# Editing a minibinder against ribosomal protein eS24

The target is eS24, a protein of the small ribosomal subunit, here from the TACK group of archaea.

Target sequence, possibly a single domain: MKVNIISKEQNPLLKRREVKFCVDHSDMGGTPSRVQVSKQLASMLSAKSELVFVKNMTTKTGSMSANGEATVYDTMEQAKLMEPQHVLDRNKAPEKPEESKAPEEQPKEETSEEA

Starting binder, 65 residues: SNYRARKMMYYYYREMRRRGVSEKLVEQFLRNVEKEMEEMKDEEYLMKFIRRTYLIVLKENAKQQ

Predicted structure:
Amino acid sequence: MKVNIISKEQNPLLKRREVKFCVDHSDMGGTPSRVQVSKQLASMLSAKSELVFVKNMTTKTGSMSANGEATVYDTMEQAKLMEPQHVLDRNKAPEKPEESKAPEEQPKEETSEEA
Amino acid sequence: SNYRARKMMYYYYREMRRRGVSEKLVEQFLRNVEKEMEEMKDEEYLMKFIRRTYLIVLKENAKQQ
């Protein structure tokens, strides 16, 4: 798979970079996963992979390419502010495979926050 | 459909106008929300995004005073 960055824009309000990209997957049996693409984008942008989030990918009919958008946050604090926890967990490297929301003491005790 | 998300966007737009939030920040809010609604179709995600963006706008507006 080959990832091409089409554009990069800084979003100063949300403190993140907004990236448009294209993936050529002609050498693959299908569209790459979001995690595969986010890791490649992180490498290309010299960013931590845990701060890179693929928002969407759309395969063009009859082509072996996909277009998409991703975000790269400046800090994990900003990412936690903007991204839902399940997206943060899905995007992380699989270093916590044993459980998902083990009862932590504090704000996670009832991750069911109102709002 | 993003019906609920649009209602929330308009609600916060009116709130920002009532609070006297700078026109630049209001415009940035609208642009960010509209773009996100084009890129994402999960309405629960959009509702949270709109609320969080609104809070960021309020924080930024306070810094400019």
């Amino acid at each position: 798979m080959k990832v091409n960055i089409i554009s990069k824009e800084q979003n100063p309000l949300l403190k993140r970079r907004e990236v448009k990209f294209c993936v050529d997957h002609s050498d693959m049996g299908g569209t790459p996963s979001r995690v595969q693409v986010s890791k490649q984008l992180a490498s290309m942008l010299s960013a931590k992979s845990e701060l890179v989030f693929v928002k969407n990918m759309t395969t063009k009919t009859g082509s072996m390419s996909a277009n998409g958008e991703a975000t790269v946050y400046d800090t994990m604090e900003q990412a936690k502010l903007m991204e839902p926890q399940h997206v943060l967990d899905r995007n992380k490297a699989p270093e916590k495979p044993e459980e998902s929301k083990a009862p932590e003491e504090q704000p996670k005790e009832e991750t069911s926050e109102e709002a | 459909s993003n019906y609920r998300a649009r209602k929330m966007m308009y609600y916060y737009y009116r709130e920002m106008r009532r609070r006297g939030v700078s026109e630049k920040l209001v415009e940035q809010f609208l642009r960010n929300v509209e773009k996100e609604m084009e890129e994402m179709k999960d309405e629960e995600y959009l509702m949270k995004f709109i609320r969080r963006t609104y809070l960021i706008v309020l924080k930024e507006n306070a810094k400019q005073q």

The site has a greasy patch, formed by the target's loop residues Leu13 and Leu14 and helix residues Leu81 and Met82. Beside it lie Glu83, Pro84 and strands carrying charged residues such as Arg16, Glu18, Lys55 and Glu69. The binder's second helix mainly faces the strands, while its third covers the patch.

All structures and binding effects here are computed, and none has been tested experimentally. Each design edits the baseline, the best binder so far, and is compared with it.

## 1. What do Q28F, E36Y and F49W do together?

Prediction: The design comes out far behind, with no reliable pose. In the baseline, binder Glu36 forms salt bridges with target Arg16 and Lys55, which neutral tyrosine cannot do. Tryptophan may also crowd the spot where binder Phe49 meets target Leu14 and Met82. No single edit can be blamed.

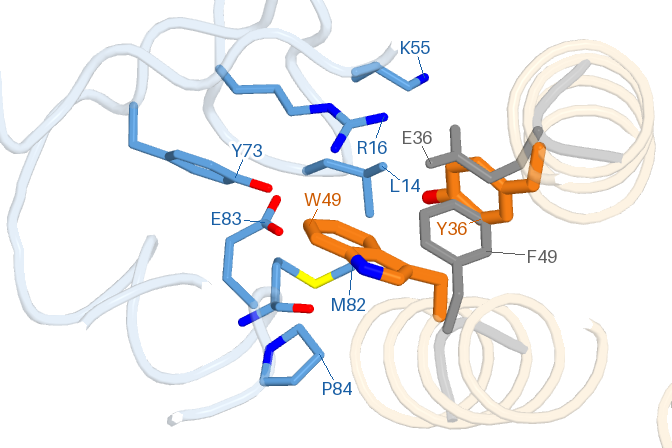
F49W and E36Y, overlaid on the earlier pose near target Leu14, Arg16, Lys55 and Met82, with old side chains gray, new ones orange and target residues blue. Dashes in these pictures mark polar contacts in a single prediction; the text goes by what most predictions agree on, which may be fewer bonds.

## 2. How about Q28L, F29M and F49R?

Prediction: Affinity is lower, and the binder sits differently. Its Met29 now rests on target Leu14 and its Leu28 grazes Gln78 and Leu81. Binder Arg49 lies against target Leu13 instead of Leu14 and Met82. A charge probably suits this greasy patch less than a phenyl ring.

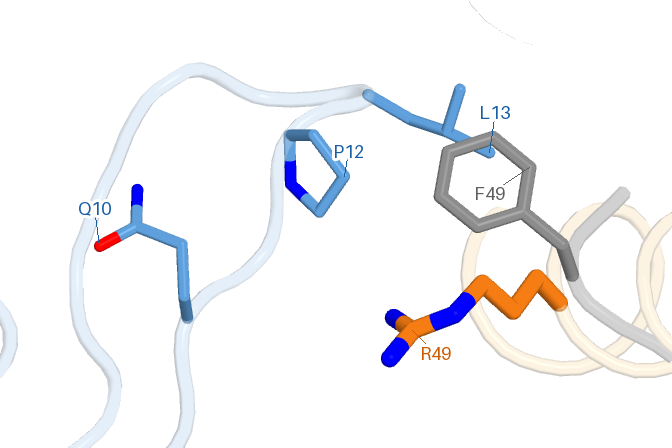
F49R near target Gln10, Pro12 and Leu13, with the old binder overlaid on the new pose.

## 3. What does Y45L change?

Prediction: This one falls behind. Tyr45, on the binder's third helix, only brushes target Glu83, and leucine makes no lasting contact. Contacts elsewhere are both gained and lost, so the cause is uncertain, but leucine may be too short to be useful here.

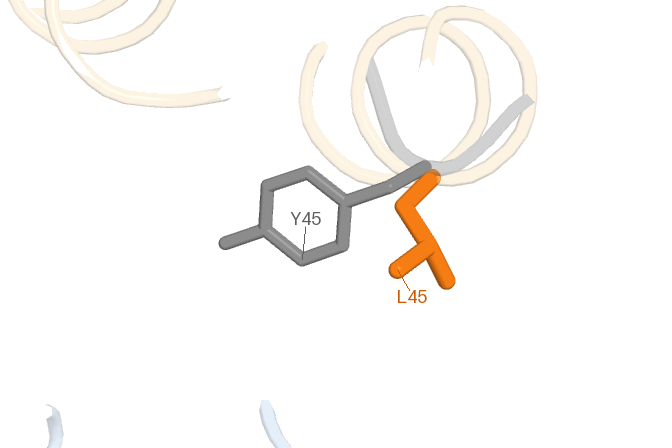
Y45L, with the old binder overlaid on the new pose and no target residue close enough to draw.

## 4. And Y45W?

Prediction: It comes out ahead and becomes the baseline. Tryptophan spreads across target Met82, Glu83 and Pro84, and binder Met40 also reaches Pro84. Broad rings pack well against proline, which plausibly outweighs the polar contacts lost by binder Glu36 and Glu39.

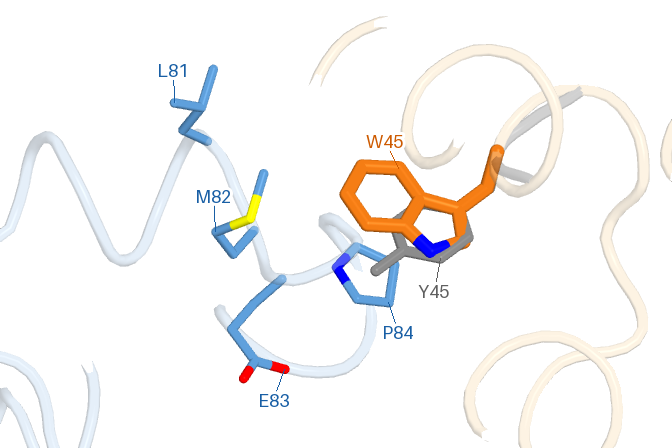
Y45W near target Met82, Glu83 and Pro84, with the old binder overlaid on the new pose.

## 5. What follows from Q28F, M40F and W45K?

Prediction: The design drops far behind, and its placement is uncertain. Both binder residues lying against target Pro84 change: Trp45 becomes a flexible, charged chain, and the loop's Met40 a stiff ring. Either could disturb the fit, as could the added bulk at binder position 28.

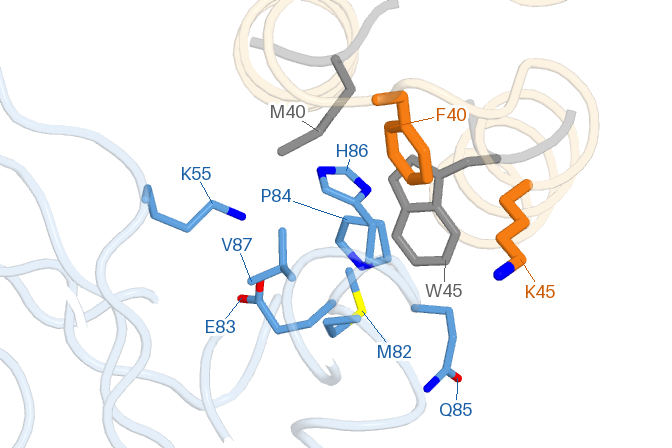
W45K and M40F near target Lys55, Met82, Glu83 and Pro84.

## 6. What about F29E, N32Y and F49V?

Prediction: Affinity is much lower, and no convincing complex emerges. Binder Asn32 hydrogen-bonds to target Asn11 and touches Leu14, where tyrosine may not fit. Valine shortens binder position 49, another Leu14 partner, while Glu29 could put a charge near target Leu13.

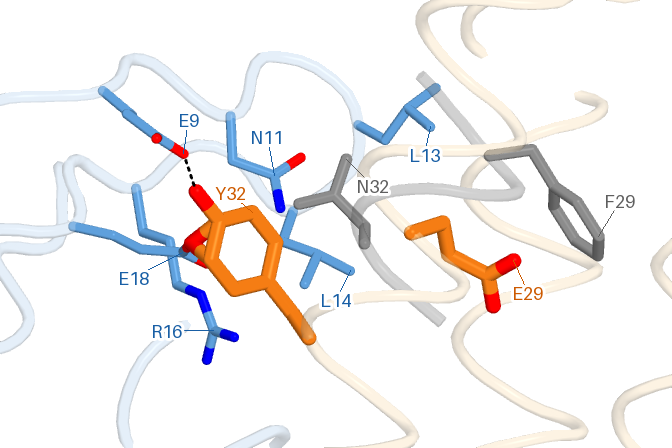
N32Y and F29E near target Asn11, Leu13 and Leu14.

## 7. How do L25M, K35R and W45H fare?

Prediction: They come out behind. Binder position 35 trades a salt bridge with target Glu69 for bridges with Glu9 and Glu18, and position 25 still just grazes Leu13. Histidine keeps target Glu83 and Pro84 but loses Met82, so its smaller ring may contribute to the decline.

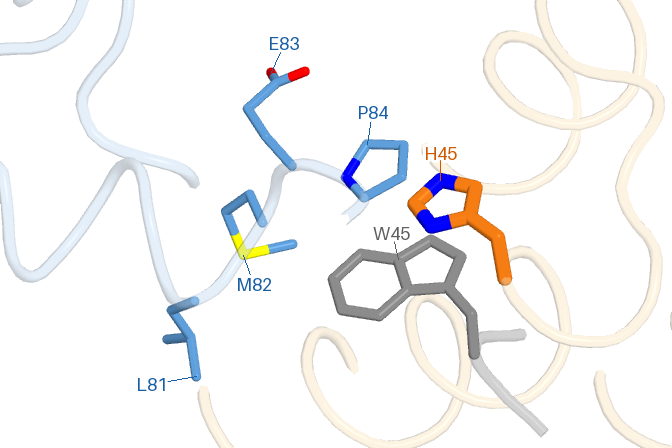
W45H near target Leu81, Met82, Glu83 and Pro84.

## 8. Does L25F matter?

Prediction: Affinity is about the same, and the baseline stays. Leucine and phenylalanine both make only glancing contact with target Leu13, suggesting that this position lies at the interface's fringe.

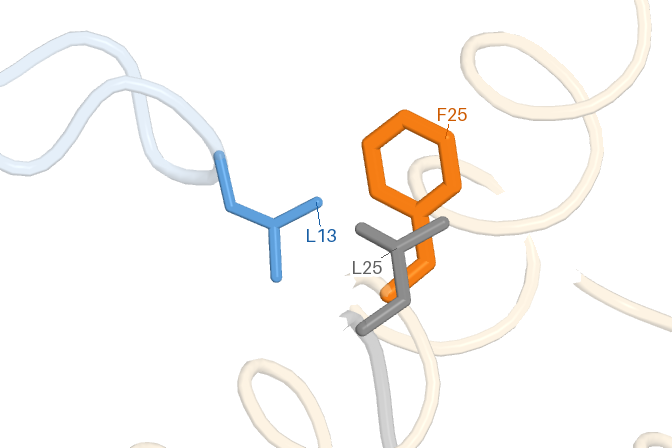
L25F beside target Leu13.

## 9. What happens with L25P, E36W and M40S?

Prediction: The binder lands far behind, without a dependable pose. Proline tends to disrupt helices, tryptophan cannot replace binder Glu36's salt bridge to target Lys55, and serine is probably too short to reach target Pro84. Any of these could contribute.

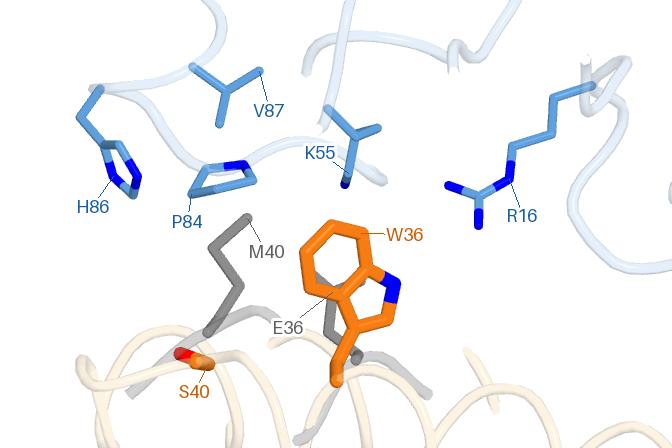
M40S and E36W, overlaid on the earlier pose near target Arg16, Lys55 and Pro84.

## 10. Where do N32D, E39R and R52N lead?

Prediction: Affinity is lower. Binder Asp32 keeps the hydrogen bond to target Asn11 but brings negative charge near Glu18. Binder Arg39 pairs with target Glu18 and Glu69, yet approaches positive Arg16. Binder Asn52 retains the bond to target Leu81's backbone. On such a mixed surface, new repulsions may outweigh new attractions.

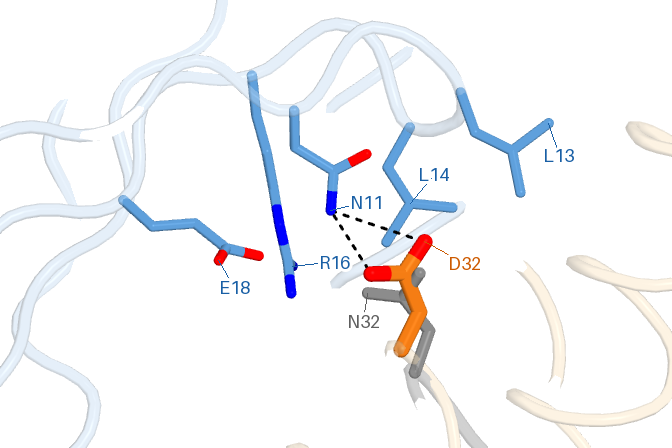
N32D near target Asn11, Leu14, Arg16 and Glu18.

## 11. What comes of L25T, E36I and T53M?

Prediction: This design trails by a wide margin and has no trustworthy pose. Isoleucine removes the binder's acidic partner for target Lys55. Binder Thr53 only skims target Leu13, Leu14 and Met82, but there may be little room for methionine. The effects cannot be separated.

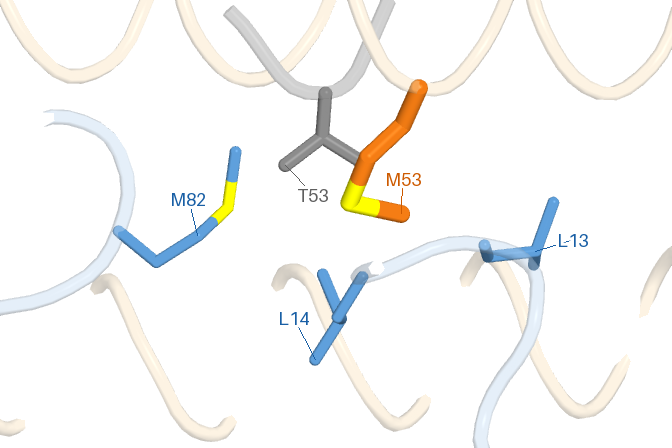
T53M near target Leu13, Leu14 and Met82.

## 12. How do N32S, E39M and I56M combine?

Prediction: Affinity is higher, and all three edits carry forward. Binder Ser32 preserves the contacts with target Asn11 and Leu14. Binder Met39 removes a negative charge beside target Glu69, lies along Lys55 and Glu69, and makes a backbone hydrogen bond with Asn56. Binder Met56 spans target Leu13, Leu14 and Lys15, where isoleucine touched Leu13 and Met82.

The binder also gains salt bridges from Arg31 and Lys35 to target Glu9, and from Glu36 to Arg16. Reduced repulsion and closer packing may both help, though the credit belongs to the set.

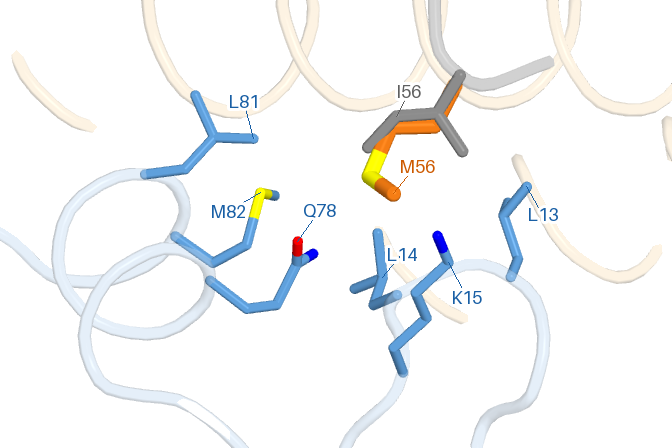
I56M near target Leu13, Leu14, Lys15 and Met82.

## 13. What does K48Y do?

Prediction: It comes out behind. Lys48, on the binder's third helix, has no stable target contact, and tyrosine merely brushes target Leu81. Meanwhile binder Arg52 loses its hydrogen bond to Leu81's backbone, apparently a poor trade.

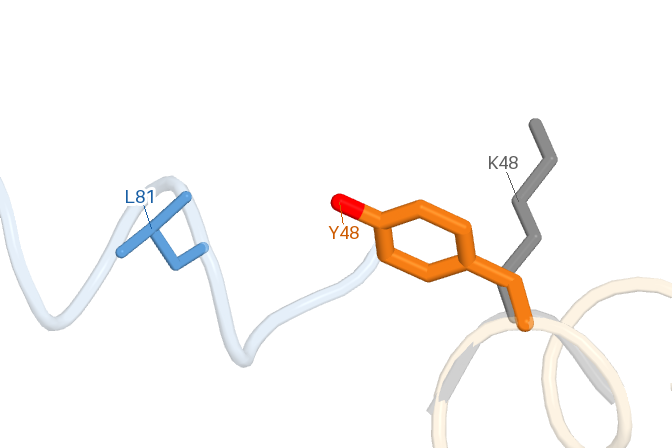
K48Y beside target Leu81.

## 14. Is T53L any different from the baseline?

Prediction: Affinity is lower. Binder Thr53 rests on target Leu14, and leucine adds Leu13. Other packing appears too, though binder Ser32 loses Leu14. The contacts do not clearly explain the decline.

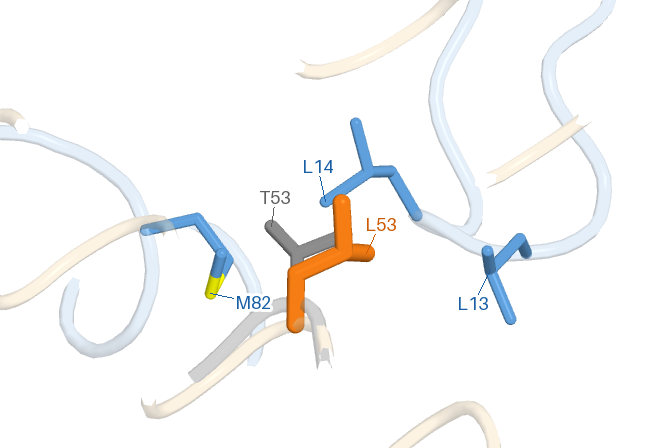
T53L near target Leu13, Leu14 and Met82.

## 15. What about E36D, M39F and R52K?

Prediction: The design ends up far behind. Binder Asp36 still bridges to target Arg16 and Lys55, and binder Lys52 still bonds to Leu81's backbone, though it loses Met82. Binder Phe39 gives up target Lys55 and the backbone bond with Asn56. Binder Met40 also leaves Lys55, and Lys35 swaps its bridges to target Glu9 and Glu18 for Glu69. Together these changes suggest a poorer fit along the strands.

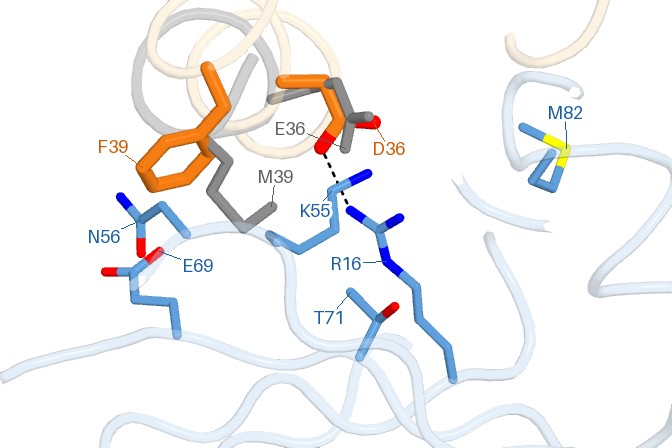
M39F and E36D near target Arg16, Lys55, Asn56 and Glu69.

## 16. What do K35R, W45Y and K48Y do together?

Prediction: They come out ahead and form the new baseline. Binder Arg35 keeps the bridges to target Glu9 and Glu18. Binder Tyr45 gives up target Met82 but hydrogen-bonds to Lys55 and Glu83, and both tyrosines lie against Glu83 and Pro84.

K48Y alone was unfavorable beside Trp45, so its value seems to depend on its surroundings. Perhaps the slimmer ring at position 45 makes room, although no design isolates that effect.

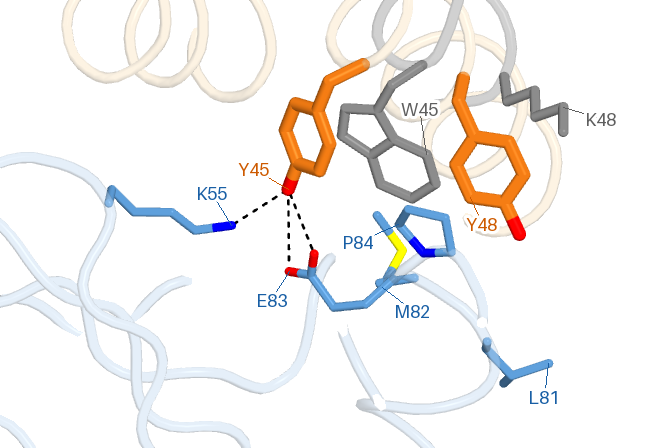
W45Y and K48Y near target Lys55, Glu83 and Pro84.

## 17. How do Y45F, K59M and E60M compare?

Prediction: Affinity is lower. Binder Phe45 still covers target Glu83 and Pro84 but, lacking a hydroxyl, loses the hydrogen bonds to Lys55 and Glu83. The methionines replace marginal contacts and add no packing, while binder Arg52 loses its bond to target Leu81. The missing hydroxyl is a plausible cause, though not an isolated one.

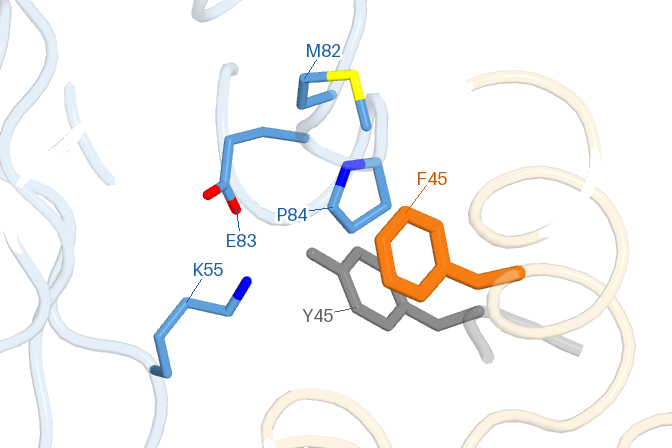
Y45F near target Lys55, Glu83 and Pro84.

## 18. Does R31M matter?

Prediction: The two are roughly level, so Arg31 stays. Methionine loses the salt bridge to target Glu9 and makes no regular contact. That bridge may be dispensable because binder Arg35 also pairs with Glu9.

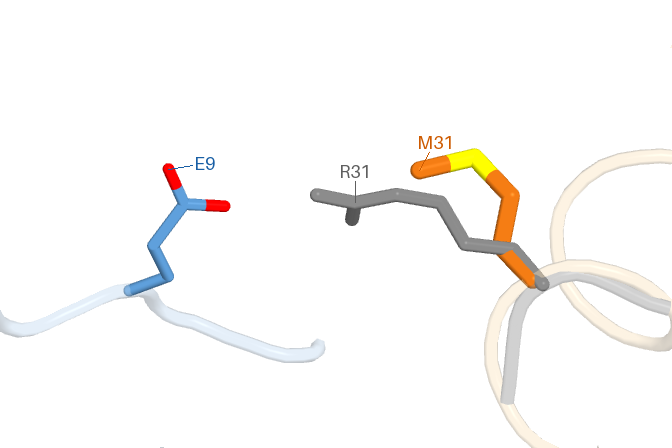
R31M beside target Glu9.

## What this target wants

Design 16 is the best overall, with a confidently modeled interface and much higher predicted affinity than the start. It carries N32S, K35R, E39M, K48Y and I56M, with position 45 back at tyrosine.

Final binder: SNYRARKMMYYYYREMRRRGVSEKLVEQFLRSVEREMEMMKDEEYLMYFIRRTYLMVLKENAKQQ

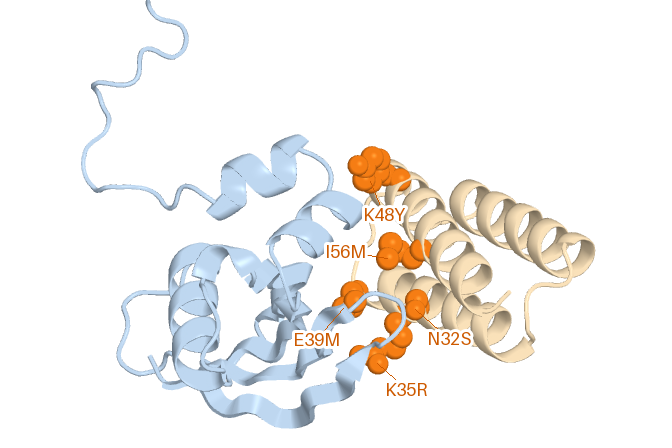
The final complex, with the target pale blue, the binder pale orange and side chains that differ from the start as orange spheres.

Over the target's greasy patch, the predictions favor nonpolar cover from binder Phe49, Met56 and Val57, with a small Thr53 and with Arg52 bonding to the target's Leu81 backbone. Against target Glu83 and Pro84 they favor rings, best of all paired tyrosines at binder positions 45 and 48, with Tyr45 also bonding to target Lys55 and Glu83.

Along the strands, they favor a small polar binder residue at 32 for target Asn11, a positive one at 35 for Glu9 and Glu18, glutamate at 36 for Arg16 and Lys55, and a flexible, neutral methionine at 39. Binder positions 25 and 31 tolerate the single edits tried.

The predictions argue against leucine at binder positions 45 or 53, tyrosine at 48 beside Trp45, and like charges placed close together across the interface. Every design replacing binder Glu36, Met40 or Phe49 also falls behind, though always alongside other edits, so keeping them is the cautious choice.